# Supplementary Note: An 80-Residue Minibinder on the Helical Face of a DUF433 Domain Protein

## The target surface

The binder covers a largely helical face of a DUF433 domain-containing protein from an Acidobacteriota bacterium, with nearby strand and loop residues at its edge. All structures here are computer models, and every verdict on binding derives from a computed score of the modelled interface; nothing was measured.

Target sequence: MNNSYVEKRDEGFWIAGKRISLDSIVYAFRRGQSPESIRRSFPLLTLEEIYGAIAFYLAHQAEIDSYLIQEEKEFESMRGQSNDADWQAKMNKARQDLLTPQV

Greasy and charged residues alternate across this face. Target F75, M78, W87, M91 and L98 offer nonpolar surface. Around them lie the acids D23, E71, E72 and D97 and the bases R79, K90 and R95. W14 lies on a strand, and Y27 on a separate helix.

Starting binder sequence: MSEREELQELVIMVYAAAAEDNDRAKAIEMLIKRHRHYFKRGKDEAAQKVENLIVALQSKDAKLLADEKIAKKLLKKVLQ

Folding the sequences together gives this model.
Amino acid sequence: MNNSYVEKRDEGFWIAGKRISLDSIVYAFRRGQSPESIRRSFPLLTLEEIYGAIAFYLAHQAEIDSYLIQEEKEFESMRGQSNDADWQAKMNKARQDLLTPQV
Amino acid sequence: MSEREELQELVIMVYAAAAEDNDRAKAIEMLIKRHRHYFKRGKDEAAQKVENLIVALQSKDAKLLADEKIAKKLLKKVLQ
């Protein structure tokens, strides 16, 4: 399911040719922001791209709403889980490198 | 955990992950989920900062983010 303004890739929906997710536009729209107000938050997008993304969302609302609900549940479950030990060791060293002013 | 502390952790992750292709891919997935979290809650500035980190890790020069001096500059910019 695609149109000129939205690409489905990497298990998500994206503004065509850009690294800006559809999710961001949908959440702003749901909060009641107009396309013009959204444009002020995303100055790299045109109004055409924003209107196109909103139209795509409204045309596929049930599927996209379900997708967003699943992403929220997955995010909440991640808060209570740790990564593997190798990843944690990299993070601990990185914290030492960046947060500890030495020499 | 405060928003400032969360953003700090994300920059630390970018620095930790930048050198290796598999680590960058893992970090990008985590950043995408954090971006959605901030945008859902109306935290537009934080969401933009996360999107910028995603773009940086996807760039041709992403491995430079494993440099401590470059990462410290990025951290300062993100937290200002």

The binder's helices 1 and 2 supply most of the contacts, and helix 5 adds a few near target L98. Each step below altered the template, meaning the best design so far.

## Helix 1 and the buried side of helix 3

The first step combined E9D on helix 1, K26M on helix 2 and E68D on helix 5. The effect of E9D/K26M/E68D on predicted binding, judged against the template, was neutral, and the template was kept. Binder E9 had formed a salt bridge with target R95; the shorter D9 paired with target R79 instead, in a shifted pose. M26 kept the packing on target W87 but lost the lysine's salt bridge with target D84. Residue 68, an acid close to target D97 in the template, now only grazed target L98. One acid-base pair replaced another at position 9, which may be part of why little changed overall.

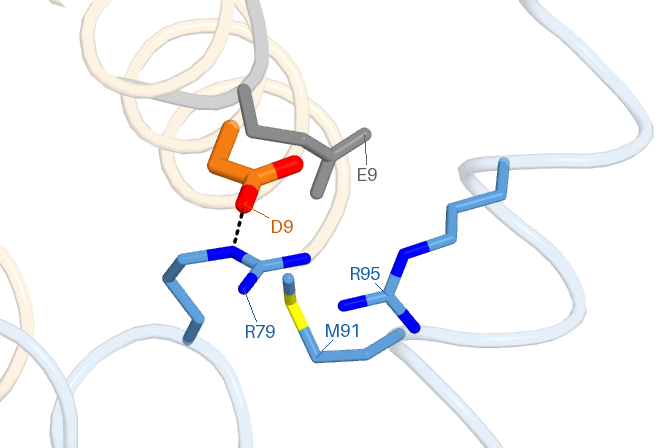
Close-up of E9D, with the old side chain in gray, the new one in orange and target residues R79, M91 and R95 in blue. Throughout, dashed lines are the polar contacts of just the one model drawn; the text counts only contacts that most of the models share.

The next substitution was Y15W, also on helix 1. It was expected to weaken the complex with the target, so Y15 stayed. In the template, binder Y15 packed on target A94, D97 and L98 and made a hydrogen bond to D97. The model could not place W15 with any certainty, so its contacts cannot explain the result. Tryptophan is larger and lacks tyrosine's hydroxyl, and either difference may matter here.

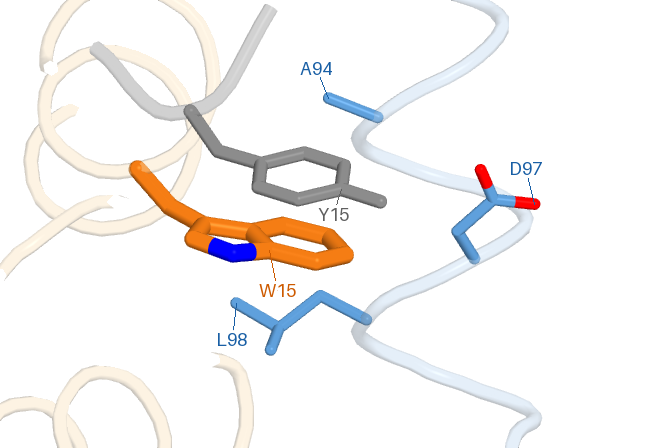
Close-up of Y15W, with target residues A94, D97 and L98.

V55A followed, on helix 3. The variant's predicted engagement with the target likely remained steady, and the template was not replaced. Neither V55 nor A55 had a lasting contact with the target. The substitution trimmed a nonpolar side chain away from the interface, which fits the absence of a clear effect.

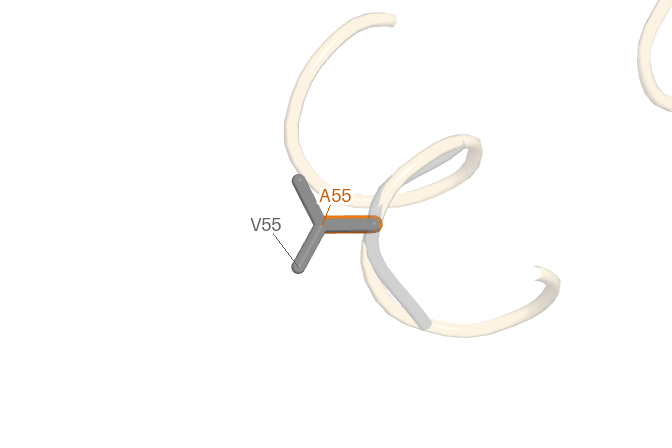
Close-up of V55A, with the old binder laid onto the new pose and no target residue close enough to be drawn.

Position 15 was then revisited in Y15I/K33R, which paired it with a change on helix 2. The effect on predicted binding was a reduction, and the template stood. Isoleucine cannot make the side-chain hydrogen bond that Y15 made to target D97, a plausible part of the loss. K33 had packed on target M78, and arginine kept its positive charge. Neither new side chain was placed reliably, and the pair does not show how much each contributed.

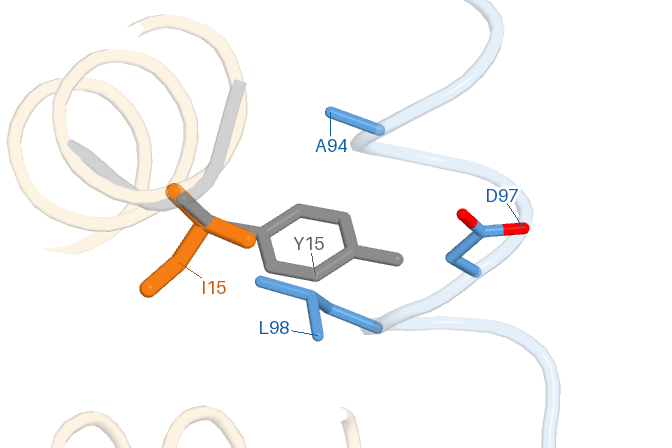
Close-up of Y15I, with the variant laid onto the earlier design's pose and target residues A94, D97 and L98.

## The middle of helix 2, opposite F75

R34A changed a residue near the centre of helix 2. It was expected to strengthen the complex with the target, and it became the new template. Binder R34 had packed on target F75, whereas A34 made only slight contact with F75 and M78. The pose moved as well: binder E6 now packed on F75, M30 on M78, and K40 on W14. Removing a charged side chain from a greasy patch may have helped, but the benefit could equally lie in the rearrangement.

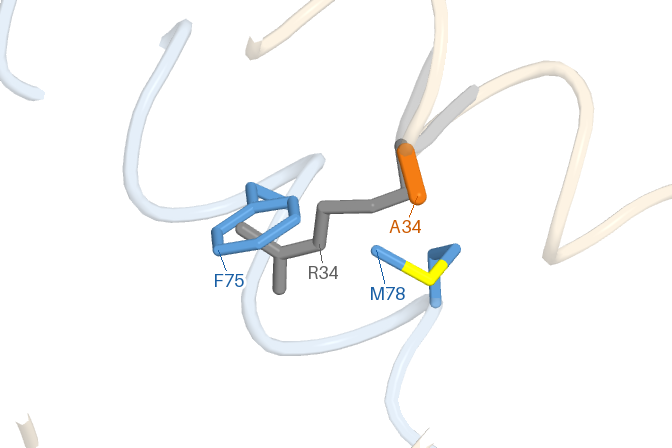
Close-up of R34A, with the old binder laid onto the new pose and target residues F75 and M78.

A16L/A17G/A34Q altered two neighbours on helix 1 together with position 34. The variant's predicted engagement with the target likely remained steady, so the alanines were retained. L16 spread over target W87, K90 and M91, where A16 had touched only K90, but G17 gave up A17's packing on W87. Q34 packed on target F75, while binder E6 lost its contact there. Binder D23 also gained packing on K90. These gains and losses may have offset one another.

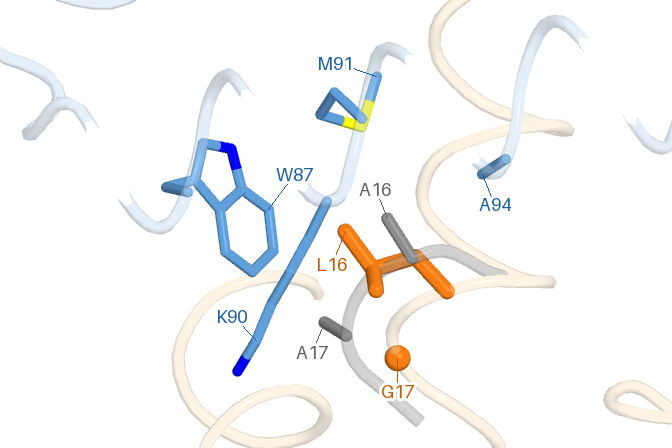
Close-up of A16L and A17G, with target residues W87, K90, M91 and A94.

A34Y was tried alone. Its effect on predicted binding, judged against the template, was an improvement, and Y34 was carried forward. Where A34 had scarcely reached target F75 and M78, Y34 packed on both and on R79. Binder K40 gained a salt bridge with target D23, although E6 again lost its packing on F75. A broad aromatic side chain suits this mostly nonpolar patch, which probably accounts for much of the gain.

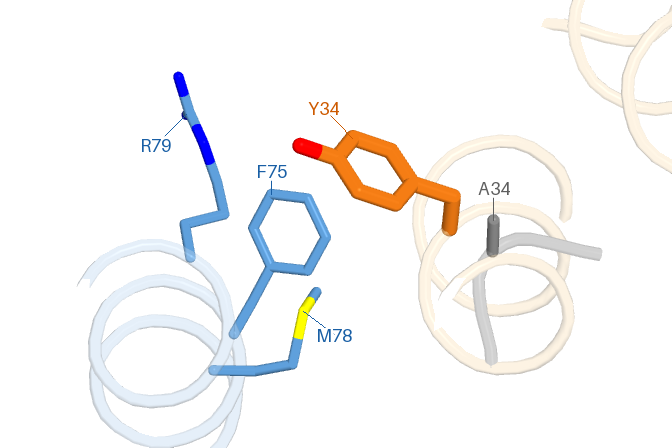
Close-up of A34Y, with target residues F75, M78 and R79.

E9Y/K33A returned to helix 1 and changed a neighbour of Y34 on helix 2. The pair was expected to strengthen the complex with the target, and both substitutions entered the template. Y9 exchanged the acid's salt bridge with target R95 for packing on target M91. A33 still packed on M78 despite its small size, while Y34 no longer did. Aromatic contact with M91 may have contributed, but the two substitutions were not separated.

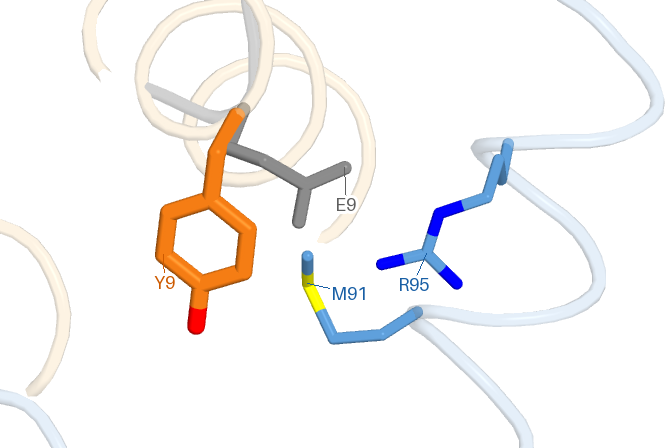
Close-up of E9Y, with target residues M91 and R95.

## Helices 2 and 5 along the rim

A16G/Y34F/E68R touched three helices at once. The variant's predicted engagement with the target likely faded, and none of the three was kept. G16 retained only faint contact with target M91 and A94. F34 still packed on F75 and R79, without tyrosine's hydroxyl. R68 removed the clash of like charges between E68 and target D97, made hydrogen bonds to the backbone of D97 and T100, and packed on Q102. Binder K72 also gained a hydrogen bond to the backbone of L98. Against this, I12 lost its packing on M91, and M30 its packing on M78. The contacts do not settle which change was responsible.

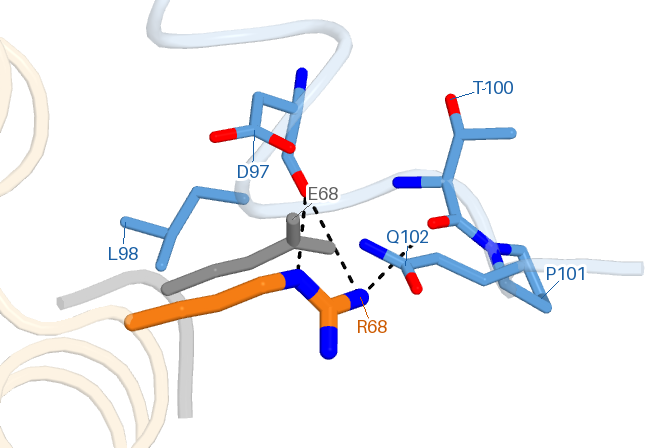
Close-up of E68R, with target residues D97, L98, T100, P101 and Q102.

Y34R/R36E/V55K placed two changes on helix 2 and one on helix 3. The effect on predicted binding was a large reduction, and the template was unchanged. R34 kept packing on target F75 but lost Y34's contact with R79. R36 had formed a salt bridge with target E71 and a hydrogen bond to the backbone of E11; E36 instead put a negative charge near E71. K55, like V55, had no lasting target contact. Binder K40 and G42 also lost backbone hydrogen bonds involving target S24. Repulsion between E36 and E71 is a likely contributor, though the trio cannot assign its share.

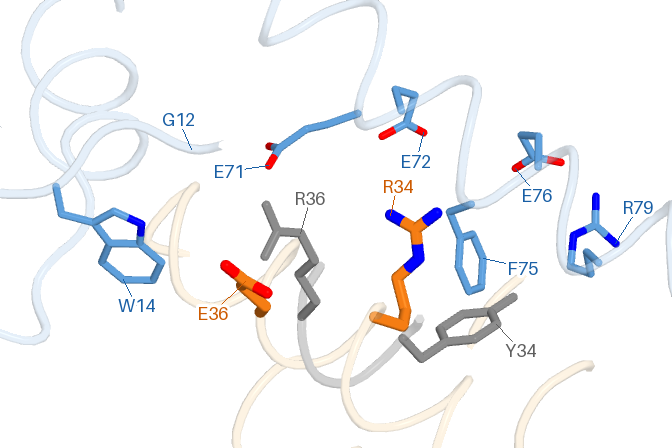
Close-up of Y34R and R36E, with target residues G12, W14, E71, E72, F75, E76 and R79.

R41L/A71G joined the far end of helix 2 to helix 5. It was expected to weaken the complex with the target and was set aside. R41 had packed on target Y27, hydrogen-bonded to it and formed a salt bridge with E72; L41 kept only the packing. G71 had far less contact with target L98 than A71. The backbones of K40 and G42 also lost hydrogen bonds to S24. Leucine cannot replace arginine's charge, a probable factor, but the effect of G71 was not isolated.

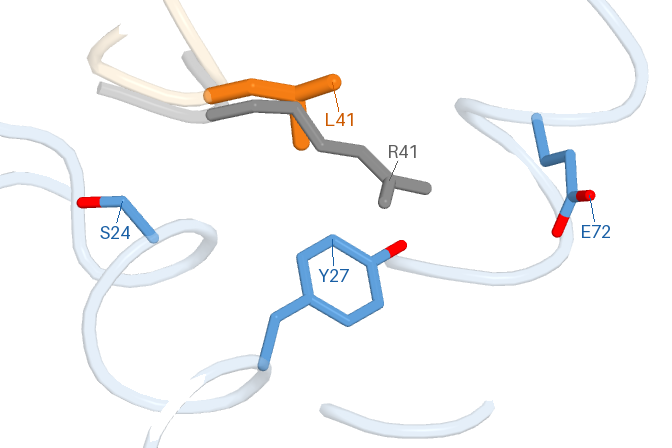
Close-up of R41L, with target residues S24, Y27 and E72.

E29D shortened an acidic side chain on helix 2. The variant's predicted engagement with the target likely faded, so E29 remained. E29 had packed on target M78, and D29 hardly reached it. The charge was the same, so the shorter side chain is the natural suspect.

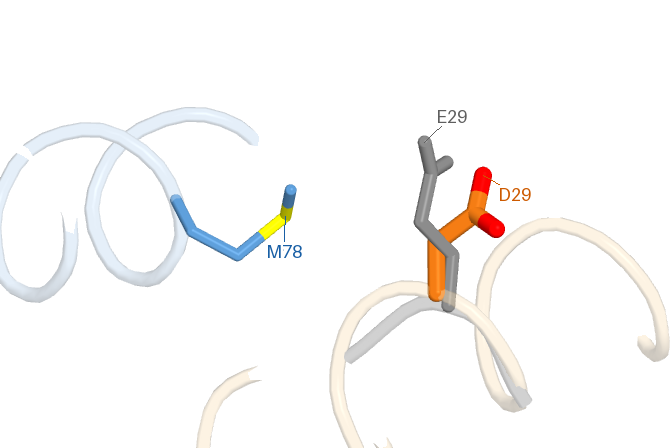
Close-up of E29D, with target residue M78.

## Around W87, L98 and R95

A27R/D44Y changed helix 2 and the start of helix 3. Its effect on predicted binding was an improvement, and the pair was adopted. Neither A27 nor D44 had held a steady target contact in the template. R27 packed on target W87, while Y44 lightly touched R19, I20, S24 and F42. Binder A16 gained packing on W87 as K26 lost it. The longer side chain at position 27 could reach W87, a plausible source of the gain, though Y44 may have shared in it.

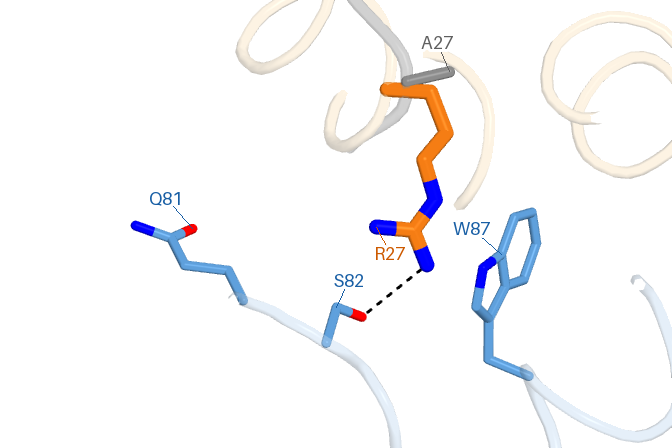
Close-up of A27R, with target residues Q81, S82 and W87.

A71L was tested alone on helix 5. It was expected to weaken the complex with the target, and A71 was retained. A71 packed on target L98, but the larger L71 made only marginal contact, even as A16 gained packing on M91. The added bulk may have fitted poorly beside L98.

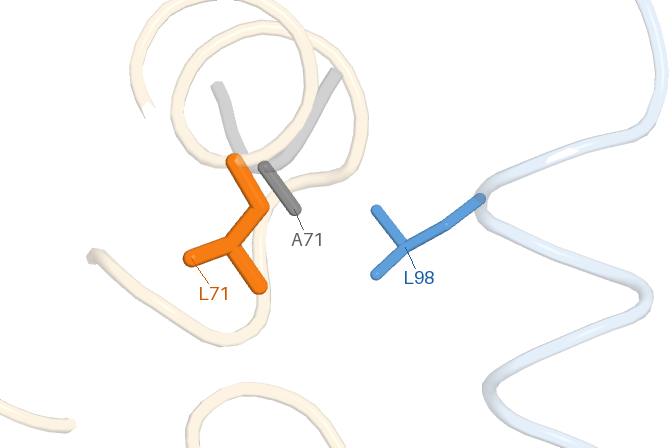
Close-up of A71L, with target residue L98.

E6F replaced an acid near the start of helix 1. The variant's predicted engagement with the target likely faded, and E6 stayed. E6 had formed a salt bridge with target R79; F6 packed on F75 and R79 instead. Y34 regained packing on M78, but M30 lost its contact with R79, and R36 its salt bridge with E71. The new aromatic packing may not have repaid the lost charge pairing.

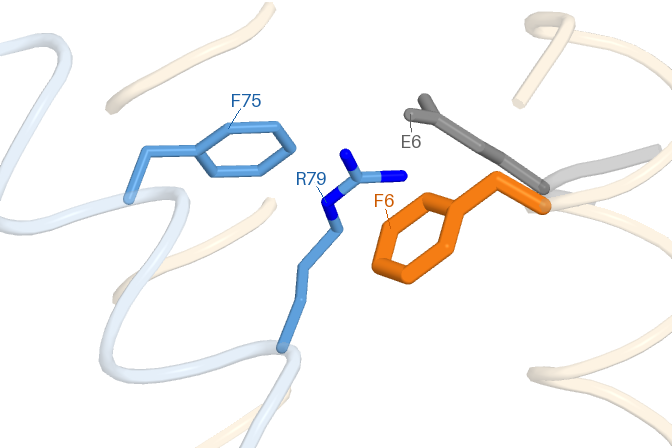
Close-up of E6F, with target residues F75 and R79.

Y9E/H37R/E51K restored the original acid at position 9 and altered helices 2 and 3. The effect on predicted binding, judged against the template, was an improvement, and all three substitutions were carried forward. E9 regained its salt bridge with target R95 in place of Y9's packing on M91. R37 added a salt bridge with target E72 while keeping H37's packing on F75. K51, like E51, had no steady target contact. R27 also gained packing on S82 and a hydrogen bond to its backbone, and A33 gained packing on F75. These outweighed, in the prediction, the loss of E6's salt bridge with R79 and D23's packing on W87. Opposite charges at positions 9 and 37 offer a reasonable explanation, but their shares are unknown.

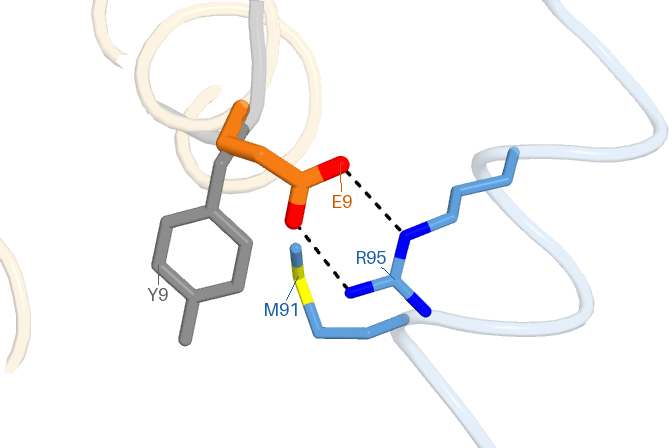
Close-up of Y9E, with target residues M91 and R95.

## The resulting complex

The design from the Y9E/H37R/E51K step was the best overall, with a confidently modelled interface and a large predicted improvement over the start. It differed from the starting binder by K33A, R34Y, A27R, D44Y, H37R and E51K.

Final binder sequence: MSEREELQELVIMVYAAAAEDNDRAKRIEMLIAYHRRYFKRGKYEAAQKVKNLIVALQSKDAKLLADEKIAKKLLKKVLQ

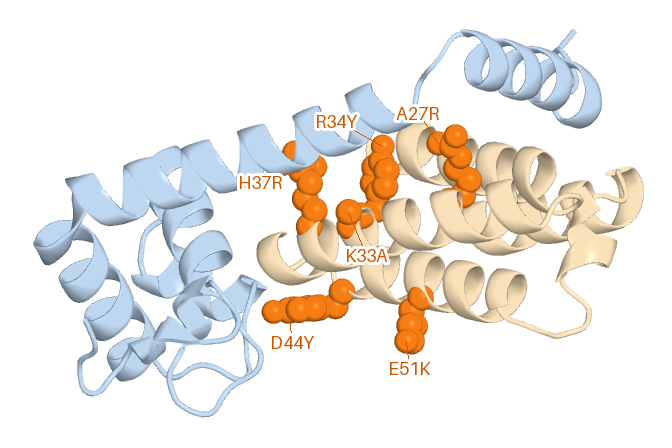
The whole final complex, with the target in pale blue, the binder in pale orange and the side chains that differ from the start as orange spheres.

## What this surface asks of a binder

The predictions favor a helix 2 that combines aromatic packing with well-placed positive charge. Position 34 is the clearest case: tyrosine improved on alanine alone, and alanine on the original arginine. Phenylalanine and a return to arginine appeared only in weaker combinations. Small A33 is compatible with packing on F75 and M78, though its own effect is unproven. Arginines at 27 and 37 suit W87 and E72 respectively, again with credit shared. R36 and R41 should probably stay basic beside E71 and E72, and E29 is favored over the shorter aspartate near M78.

On helix 1, Y15 is best kept for its packing and its hydrogen bond to D97. Position 9 is less settled: tyrosine and glutamate each appeared in an improving combination, and glutamate has the simpler rationale opposite R95. E6 is favored over phenylalanine, although its salt bridge with R79 was absent from the best design. On helix 5, alanine at 71 is favored over leucine beside L98, and glycine fared no better in combination. E68 still sits near the like-charged D97, but arginine there, tested only alongside other changes, offered no predicted remedy.

The main things to avoid are acids facing E71 or E72, loss of the Y15 contacts, and extra bulk against L98. Substitutions far from the target, as at position 55, promise little by themselves.